# Substitutions in an antibody Fv against a DUF305 protein

The target is a DUF305 domain-containing protein from Pseudomonas sp.: MTGHSMPAGGMNHGGDMKAMMKGMNDKMAGMTMTGNHDVDFAQMMRIHHQGAIDMAEMELKNGKDASMRKMAQEVIKAQKKEIATIDRFLAKNGVSTKGS

The starting Fv, numbered sequentially along each chain: VH: QVQLKESGPDLVQPSQTLSLTCTVSGFSVDYYNVHWVRQPPGKGLEWVGTLYVDDYIDYNSALKSRLSISRDTSKNQVFLKLSSLETEDTAMYYCTRMDATTASEIRLDYWGQGTSVTVSS VL: DIQMTQTTSSLSASLGDRVTFSCRASQDIKKRLNWYQQKPDGTVKLLIFYTSKLESGVPSRFSGSGSGTDYSLTIANLEQEDFATYFCQQYFNGLWTFGSGTKLEIK

Folding the sequences together gives this model.
């Protein structure tokens, strides 16, 4: 991140992928289970999918291999479609199960 | 870098169909949901509808029978059609991008400048 | 359907003042509330999302708070560019409803 070394990844120094994975795992481990299996699944899968998108976006920012960059684009597209389904489900079901 | 721009006719007649285009750059309409929002003169903002990346469409129930939203991914564009126009459809029309970092943190983070539509005989 | 009420249609204030905007939901929206700024030329900008989270690039003089049905936006140390109309917007239960807006006018 210094001005004279070419920054790898801009805002994160080395281990950027590991830091993102740890952050995702920490969010999942810290998640409070509602006891509704469908809601708990949707919430966990959303965290996982967002982590996959973040890692794929880092590949598109920093990666140079054409096949890996293409895989990253397809991951983002597929995961965002599933997140849209998840978010509509959670909008109707996720908050009301907590009763607050 | 992220930009949305609305385009279409500024004057249309009652009973005609309004056709608006939202042209985006700096992101793909394959990756982000897009909303249409309108504002009648001197009034507040009114949600019109949402196009989700999985092609699900959610419409304001008051407009649903006259409303069609679609996209052309190859042109990075989203379309709004509102049929059987009434003078009450006179408004500024906006397209805006939806972003969500978590299921609870959902917002419209980038807006087009809006396009003014007058429905008048 | 969830109605969003901004009872005050306009506020008058001077540069450097602190102002607070109020927004009330017809039911508990579980903090699913955003605030937007609309400039006189019609441009709209996100300020606050999920009640109190500041959007990137928005000055720290903006803050949001609330829970349940009652929500607030506060601007400290008003600057010239802050004279605009402010809308709250809820997204609970998959629907999008805006308040009627509160215009902030220079005194």
């Amino acid at each position: 991140m210094t001005g004279h070394s070419m920054p790898a990844g801009g805002m994160n120094h080395g281990g950027d992928m590991k830091a993102m994975m740890k952050g995702m795992n920490d969010k999942m481990a810290g998640m409070t289970m509602t006891g509704n299996h469908d809601v708990d699944f949707a919430q966990m899968m959303r965290i996982h999918h967002q982590g996959a998108i973040d890692m794929a976006e880092m590949e598109l920012k920093n990666g140079k291999d054409a096949s890996m960059r293409k895989m990253a684009q397809e991951v983002i597209k597929a995961q965002k479609k599933e997140i849209a389904t998840i978010d509509r489900f959670l909008a109707k079901n996720g908050v009301s199960t907590k009763g607050s | 870098q992220v930009q949305l721009k609305e385009s279409g006719p500024d004057l249309v007649q009652p009973s005609q169909t309004l056709s608006l285009t939202c042209t985006v750059s700096g992101f793909s309409v394959d990756y982000y949901n897009v909303h249409w929002v309108r504002q009648p003169p001197g009034k507040g903002l009114e949600w019109v509808g949402t196009l989700y990346v999985d092609d699900y469409i959610d419409y304001n129930s008051a407009l649903k029978s006259r409303l069609s939203i679609s996209r052309d991914t190859s042109k990075n564009q989203v379309f709004l059609k509102l049929s059987s126009l009434e003078t009450e459809d006179t408004a500024m029309y906006y397209c805006t991008r939806m972003d969500a970092t978590t299921a609870s943190e959902i917002r419209l983070d980038y807006w087009g400048q809006g396009t003014s539509v007058t429905v008048s005989s | 359907d969830i109605q969003m009420t901004q009872t005050t249609s306009s506020l008058s204030a001077s540069l450097g003042d602190r102002v607070t905007f109020s927004c009330r939901a017809s039911q508990d929206i579980k903090k699913r509330l955003n605030w937007y700024q609309q400039k006189p030329d019609g441009t709209v900008k996100l300020l606050i999302f999920y009640t109190s989270k500041l959007e990137s690039g928005v000055p720290s003089r903006f803050s949001g708070s609330g829970s349940g049905t009652d929500y607030s936006l506060t601007i400290a140390n008003l600057e010239q560019e802050d004279f605009a109309t402010y809308f709250c917007q809820q997204y609970f239960n998959g629907l999008w409803t805006f308040g009627s807006g509160t215009k902030l006018e220079i005194k």

All structures and outcomes here are computed predictions, not experimental measurements.

## Heavy-chain Y52L/T102A

Heavy-chain Y52 rests against target A84 and R88, while T102 grazes target R46. Is Y52L/T102A likely to hurt the interaction?

Prediction: Yes, it likely hurts a great deal, and the starting design remains the running best. No reliable complex emerges. Leucine may cover R88 less well than a ring, but the two effects cannot be separated.

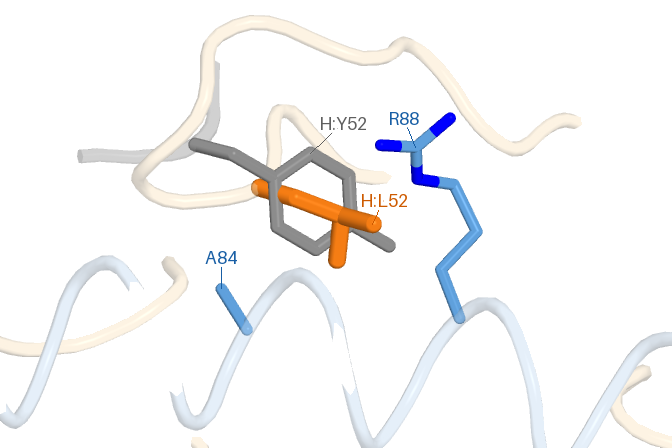
Heavy-chain Y52L beside target A84 and R88, with the old side chain gray, the new one orange and target residues blue. Each close-up shows one of several predicted models, with close polar atoms joined by dashes; the text follows the consensus of the predictions, so the two can differ.

## Heavy-chain T101R and light-chain K30S

Heavy-chain T101 makes a backbone hydrogen bond to target R46, and light-chain K30 lies against target V95. Is this mutant expected to keep, gain or lose binding?

Prediction: It is likely to gain binding, and becomes the running best. R101 keeps the backbone bond and adds a salt bridge to target D54, while S30 only brushes target T97. The new charge pair is the likelier cause, though neither substitution is tested alone.

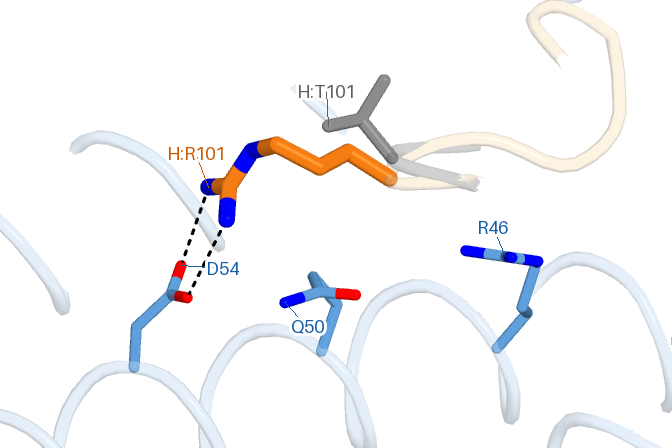
Heavy-chain T101R with target R46, Q50 and D54.

## Heavy-chain R101Y/T102W/A103Y

Heavy-chain R101 bonds to target R46 and D54, T102 grazes R46, and A103 skims target R46, D87 and L90. Is R101Y/T102W/A103Y expected to increase affinity?

Prediction: Yes, an increase is expected, and all three CDR-H3 substitutions are carried forward. Y101 keeps the backbone bond, hydrogen-bonds to target D54 and meets target G3, H4 and Q50. W102 settles against target M24, K27, I47 and Q50. Y103 covers target R46, D87 and L90 and hydrogen-bonds to the backbone of target A91.

The Fv shifts, bringing light-chain F92 onto target G94 and easing light-chain R32 off target V95. Together, the rings probably bury enough helical surface to outweigh the lost salt bridge.

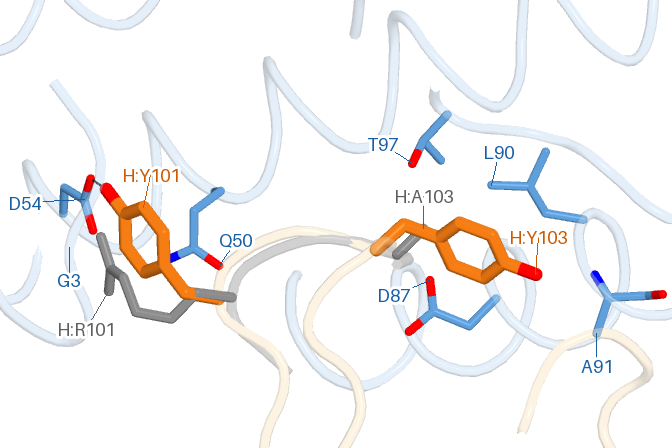
Heavy-chain R101Y/A103Y with target G3, Q50, D54, D87, L90 and A91.

## Heavy-chain V53P/D54L

Heavy-chain V53 contacts target K80 and K81. Heavy-chain D54 touches K81, hydrogen-bonds to target T85 and forms a salt bridge with target R88. Does V53P/D54L make the binder stickier?

Prediction: No, it is predicted to be far less sticky, with no dependable binding geometry. Leucine cannot make aspartate's polar bonds, and proline may distort CDR-H2.

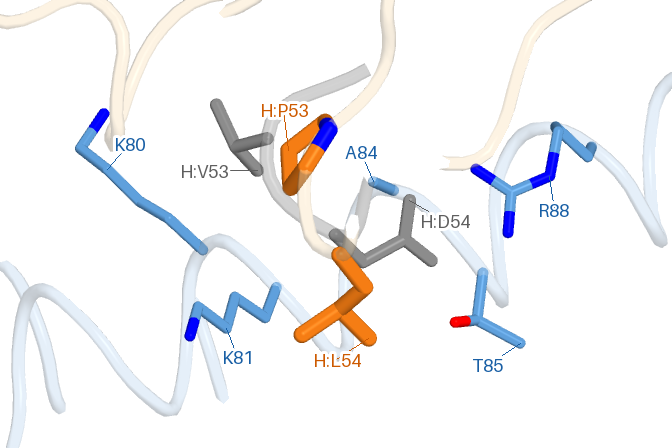
Heavy-chain V53P/D54L overlaid on the earlier design's pose, near target K80, K81, T85 and R88.

## Heavy-chain D54G and light-chain S30I

Heavy-chain D54 engages target K81, T85 and R88, while light-chain S30 brushes target S96. Does this pair of substitutions improve complementarity?

Prediction: No, predicted binding worsens sharply, and the Fv cannot be placed with confidence. Since S30 contributes little contact, losing the acid beside two basic target residues is the more plausible cause.

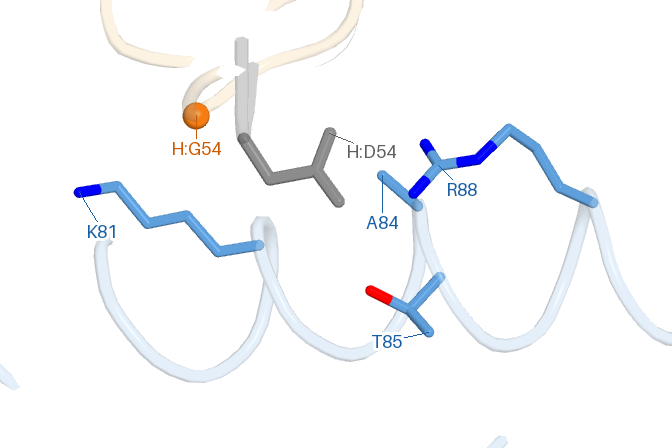
Heavy-chain D54G overlaid on the earlier design's pose, near target K81, T85 and R88.

## Heavy-chain Y52Q/Y101L

Heavy-chain Y52 contacts target A84 and R88, and Y101 engages target G3, H4, R46, Q50 and D54. Does Y52Q/Y101L raise, lower or preserve binding?

Prediction: It greatly lowers computed binding. Q52 hydrogen-bonds to R88, but L101 only grazes R46. The Fv shifts, and although heavy-chain W102 gains R46, it loses Q50, and heavy-chain V53 and Y103 also shed contacts. One new hydrogen bond apparently cannot replace two rings.

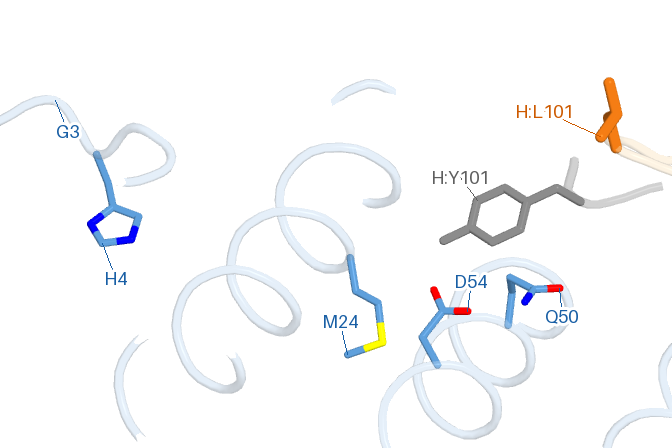
Heavy-chain Y101L with target G3, H4, Q50 and D54.

## Heavy-chain Y31W/Y52R

Heavy-chain Y31 lies across target I76, K77 and K80, and Y52 across target A84 and R88. Is Y31W/Y52R likely to hurt the interaction?

Prediction: Yes, it likely does severe harm. W31 gains a backbone hydrogen bond to K80 but leaves K77, and R52 retains only R88. Other contacts rearrange, with heavy-chain D30 losing its packing against K77. Placing one arginine against another may add repulsion.

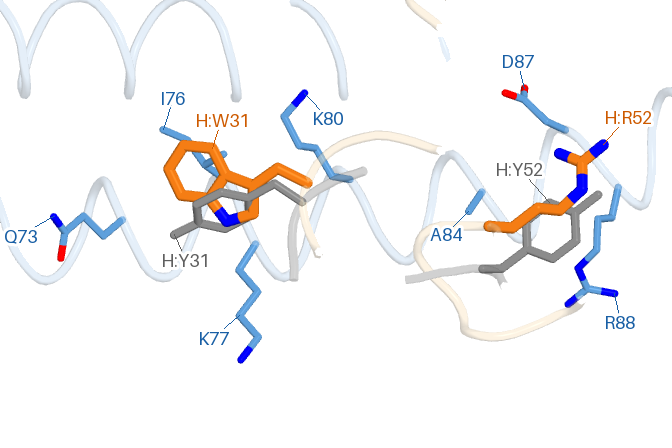
Heavy-chain Y31W/Y52R with target I76, K77, K80, A84 and R88.

## Heavy-chain D54T/W102E and light-chain S30M

Heavy-chain D54 bonds to target T85 and R88, W102 covers target M24, K27, I47 and Q50, and light-chain S30 skims target S96. Should this mutant keep, gain or lose binding?

Prediction: It is likely to lose much of its binding, and no convincing complex forms. Threonine lacks the charge for R88, while glutamate probably suits the nonpolar M24 and I47 poorly.

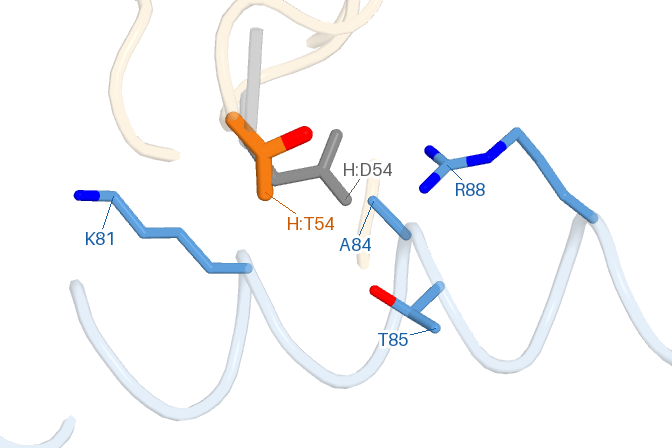
Heavy-chain D54T overlaid on the earlier design's pose, near target K81, T85 and R88.

## Heavy-chain Y52F/Y103G

Heavy-chain Y52 meets target A84 and R88, while Y103 engages target R46, D87, L90 and A91. Is Y52F/Y103G expected to increase affinity?

Prediction: No, a large decrease is expected. F52 keeps both contacts, but G103 hardly reaches R46 and D87. The Fv shifts and light-chain F92 leaves target G94. The missing ring at 103 looks like the main cost, perhaps compounded by glycine's flexibility.

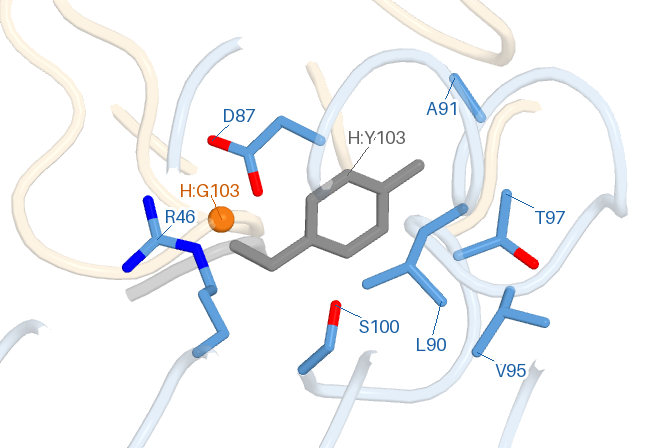
Heavy-chain Y103G with target R46, D87, L90 and A91.

## Heavy-chain D54E/Y101W

Heavy-chain D54 bonds to target T85 and R88. Y101 fits against target G3, H4 and Q50 and bonds to target R46 and D54. Does D54E/Y101W make the binder stickier?

Prediction: No, it is modelled as far less sticky, without a trustworthy pose. Both substitutions keep the chemical class but add size, suggesting that exact reach matters at one or both sites.

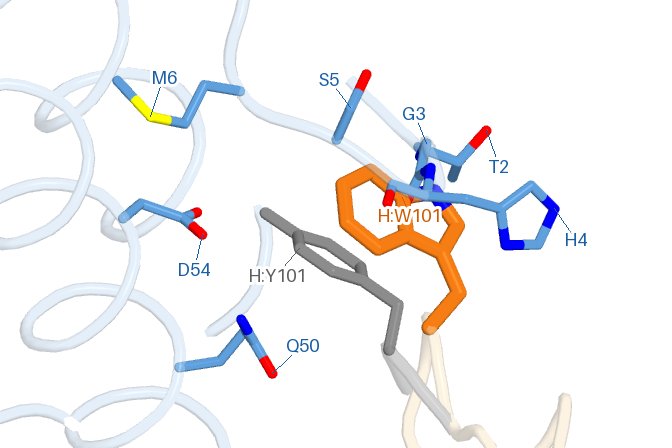
Heavy-chain Y101W overlaid on the earlier design's pose, near target G3, H4, Q50 and D54.

## Heavy-chain Y31W/Y103N/S104K

Heavy-chain Y31 touches target I76, K77 and K80, Y103 engages target R46, D87, L90 and A91, and S104 has no lasting partner. Does this mutant improve complementarity?

Prediction: No, predicted binding worsens greatly. W31 keeps all three contacts and adds a backbone bond to K80, and K104 grazes target S100. N103 holds only R46, and light-chain F92 loses target G94, so the smaller side chain at 103 is the leading suspect.

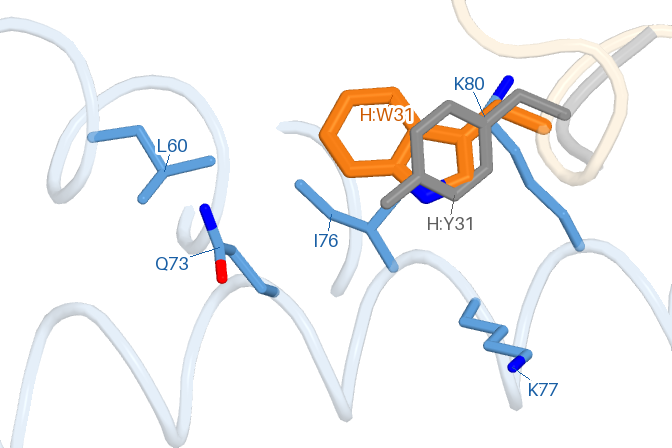
Heavy-chain Y31W with target I76, K77 and K80.

## Heavy-chain N33H/D58Q/Y103K

Heavy-chain N33 brushes target A84, D58 makes no consistent contact, and Y103 spans target R46, D87, L90 and A91. Does this mutant raise, lower or preserve binding?

Prediction: It lowers computed binding steeply. H33 and Q58 add no contacts, while K103 keeps only R46 and L90. The Fv shifts, loosening heavy-chain Y52 and light-chain F92. Lysine probably mimics only part of the ring's packing while bringing positive charge near R46.

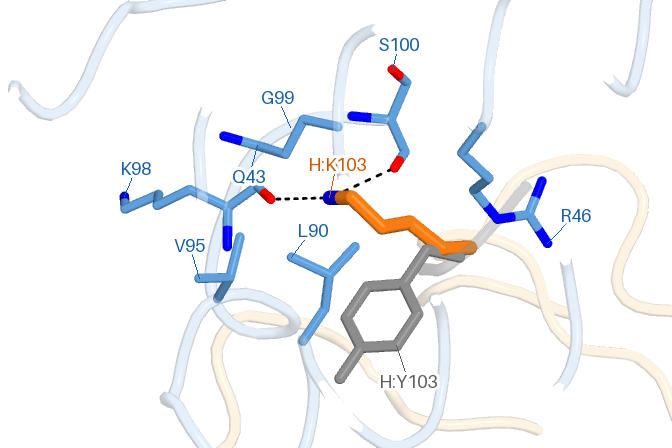
Heavy-chain Y103K with target Q43, R46, L90 and V95.

## Heavy-chain Y31K and light-chain Y50R/F92S

Heavy-chain Y31 rests on target I76, K77 and K80. Light-chain F92 contacts target G94, and Y50 has no stable partner. Are these substitutions likely to hurt the interaction?

Prediction: Yes, they likely hurt it badly. In a shifted complex, K31 makes only a backbone bond to K80, R50 grazes target S100, and S92 grazes target A91. Lost aromatic packing and a lysine facing target lysines may both contribute.

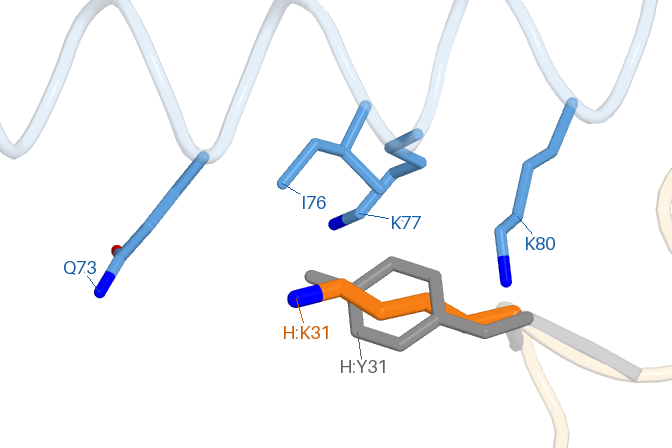
Heavy-chain Y31K with target Q73, I76, K77 and K80.

## Heavy-chain D30G/R107G and light-chain F92H

Heavy-chain D30 forms a salt bridge with target K77, R107 has no regular target contact, and light-chain F92 meets target G94. Is this mutant expected to keep, gain or lose binding?

Prediction: A large loss is likely, with no reliable placement on the target. G30 cannot form the salt bridge, and G107 might loosen CDR-H3, but each substitution's share is unknown.

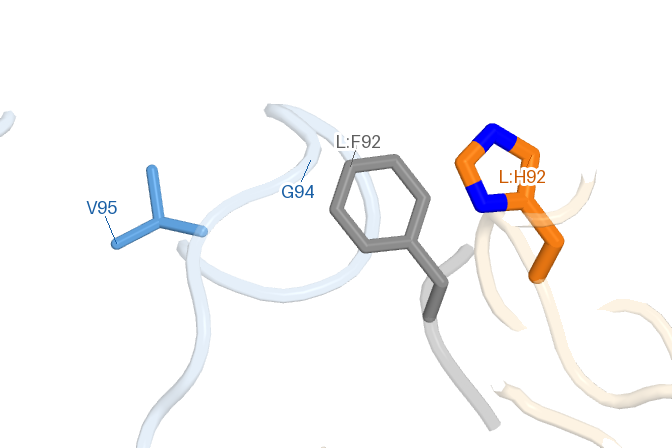
Light-chain F92H with target G94 and V95.

## Heavy-chain D54V/Y101R and light-chain R32S

Heavy-chain D54 bonds to target T85 and R88, and Y101 engages target G3, H4, R46, Q50 and D54. Light-chain R32 skims target V95, S96 and T97. Is this mutant expected to increase affinity?

Prediction: No, a large decrease is expected, and the bound arrangement is uncertain. Arginine at 101 is tolerated in an earlier running best, which points toward D54V, although removing the tyrosine may also cost.

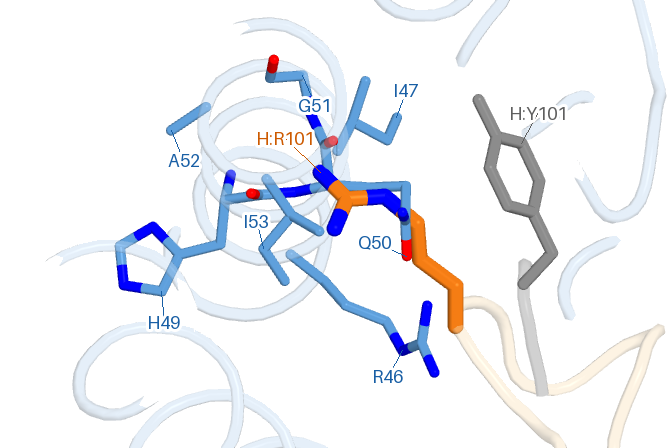
Heavy-chain Y101R overlaid on the earlier design's pose, near target R46, I47 and Q50.

## Heavy-chain D30N/Y52F/Y103V

Heavy-chain D30 pairs with target K77, Y52 meets target A84 and R88, and Y103 engages target R46, D87, L90 and A91. Does this combination make the binder stickier?

Prediction: No, it is predicted to be much less sticky, with no well-defined complex. Asparagine removes the charge facing K77, and valine is probably too short to replace Y103.

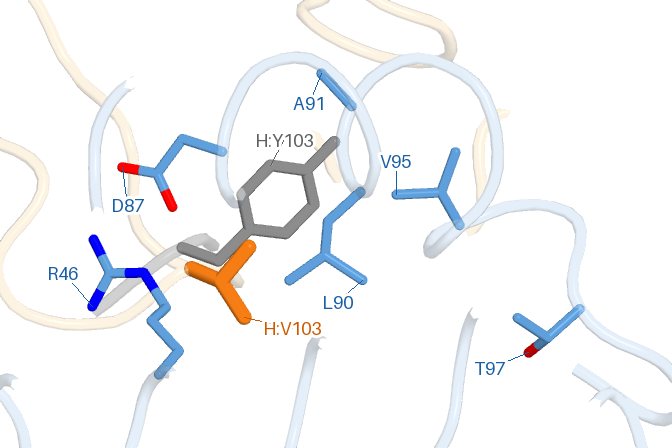
Heavy-chain Y103V with target R46, D87, L90 and A91.

## Heavy-chain Y56Q and light-chain R32Y

Heavy-chain Y56 leans on target R88, and light-chain R32 lightly touches target V95, S96 and T97. Do these substitutions improve complementarity?

Prediction: No, predicted binding is about unchanged, so neither is carried forward. Q56 still lies against R88, and Y32 just reaches V95. Position 56 apparently does not need a ring, and light-chain 32 seems peripheral.

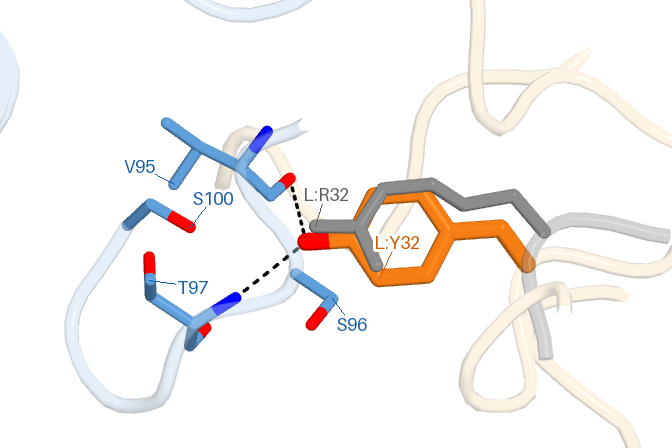
Light-chain R32Y with target V95, S96 and T97.

## Heavy-chain N33R/Y52F/D58W

Heavy-chain N33 grazes target A84, Y52 contacts target A84 and R88, and D58 has no steady partner. Does this mutant raise, lower or preserve binding?

Prediction: It lowers computed binding, and the running best stands. F52 keeps its contacts, W58 reaches target R88 and A91, and R33 forms a salt bridge with target D87. However, R33 also sits near the positive target R46, and heavy-chain D54 loses its hydrogen bond to target T85. These costs may outweigh the added contacts.

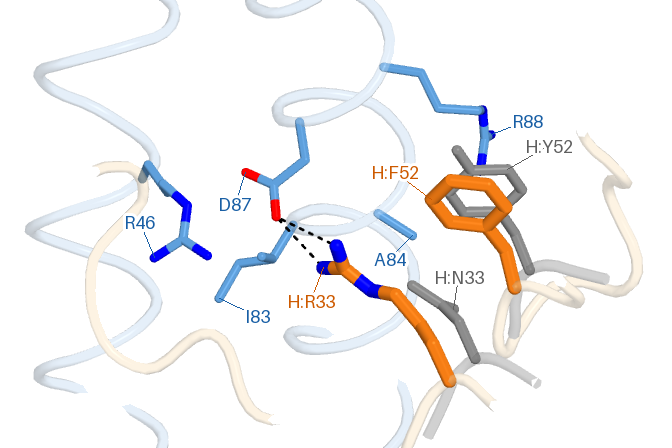
Heavy-chain N33R/Y52F with target R46, A84, D87 and R88.

## The final design and what this target favors

The best design carries heavy-chain T101Y/T102W/A103Y and light-chain K30S, and is predicted to bind far better than the start: VH: QVQLKESGPDLVQPSQTLSLTCTVSGFSVDYYNVHWVRQPPGKGLEWVGTLYVDDYIDYNSALKSRLSISRDTSKNQVFLKLSSLETEDTAMYYCTRMDAYWYSEIRLDYWGQGTSVTVSS VL: DIQMTQTTSSLSASLGDRVTFSCRASQDISKRLNWYQQKPDGTVKLLIFYTSKLESGVPSRFSGSGSGTDYSLTIANLEQEDFATYFCQQYFNGLWTFGSGTKLEIK

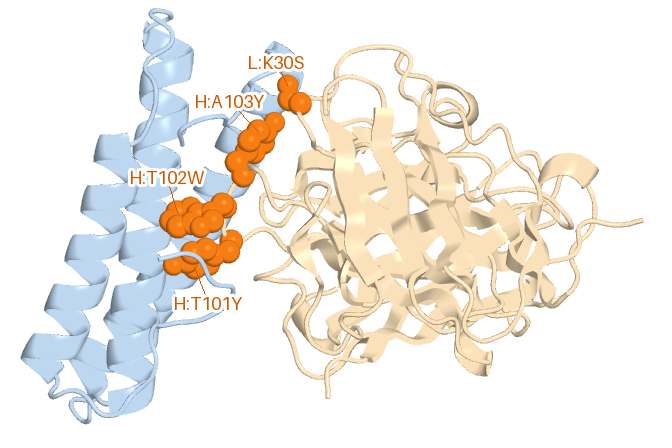
The whole final complex, with the target pale blue, the binder pale orange and side chains that differ from the start as orange spheres.

The predictions favor three aromatic side chains in heavy-chain CDR-H3: tyrosine at 101 to reach target Q50 and D54, tryptophan at 102 to cover target M24 and I47, and tyrosine at 103 to span target R46, D87 and L90 and bond to A91. Backbone hydrogen bonds from heavy-chain A100 and Y101 also tie this loop to target R46.

Along the basic helical stretch from target K77 to R88, they favor acids beside nonpolar packing. Heavy-chain D30 pairs with K77, and heavy-chain D54 with T85 and R88, while heavy-chain Y31, Y52 and V53 cover the surface between. Light-chain F92 adds a contact at target G94, whereas heavy-chain 56 and light-chain 32 appear more forgiving.

The predictions disfavor replacing heavy-chain D54, even with glutamate, removing the CDR-H3 rings, and placing positive charge near target R46, K77, K80 or R88. Because every mutant combines substitutions, these preferences for individual positions remain inferences.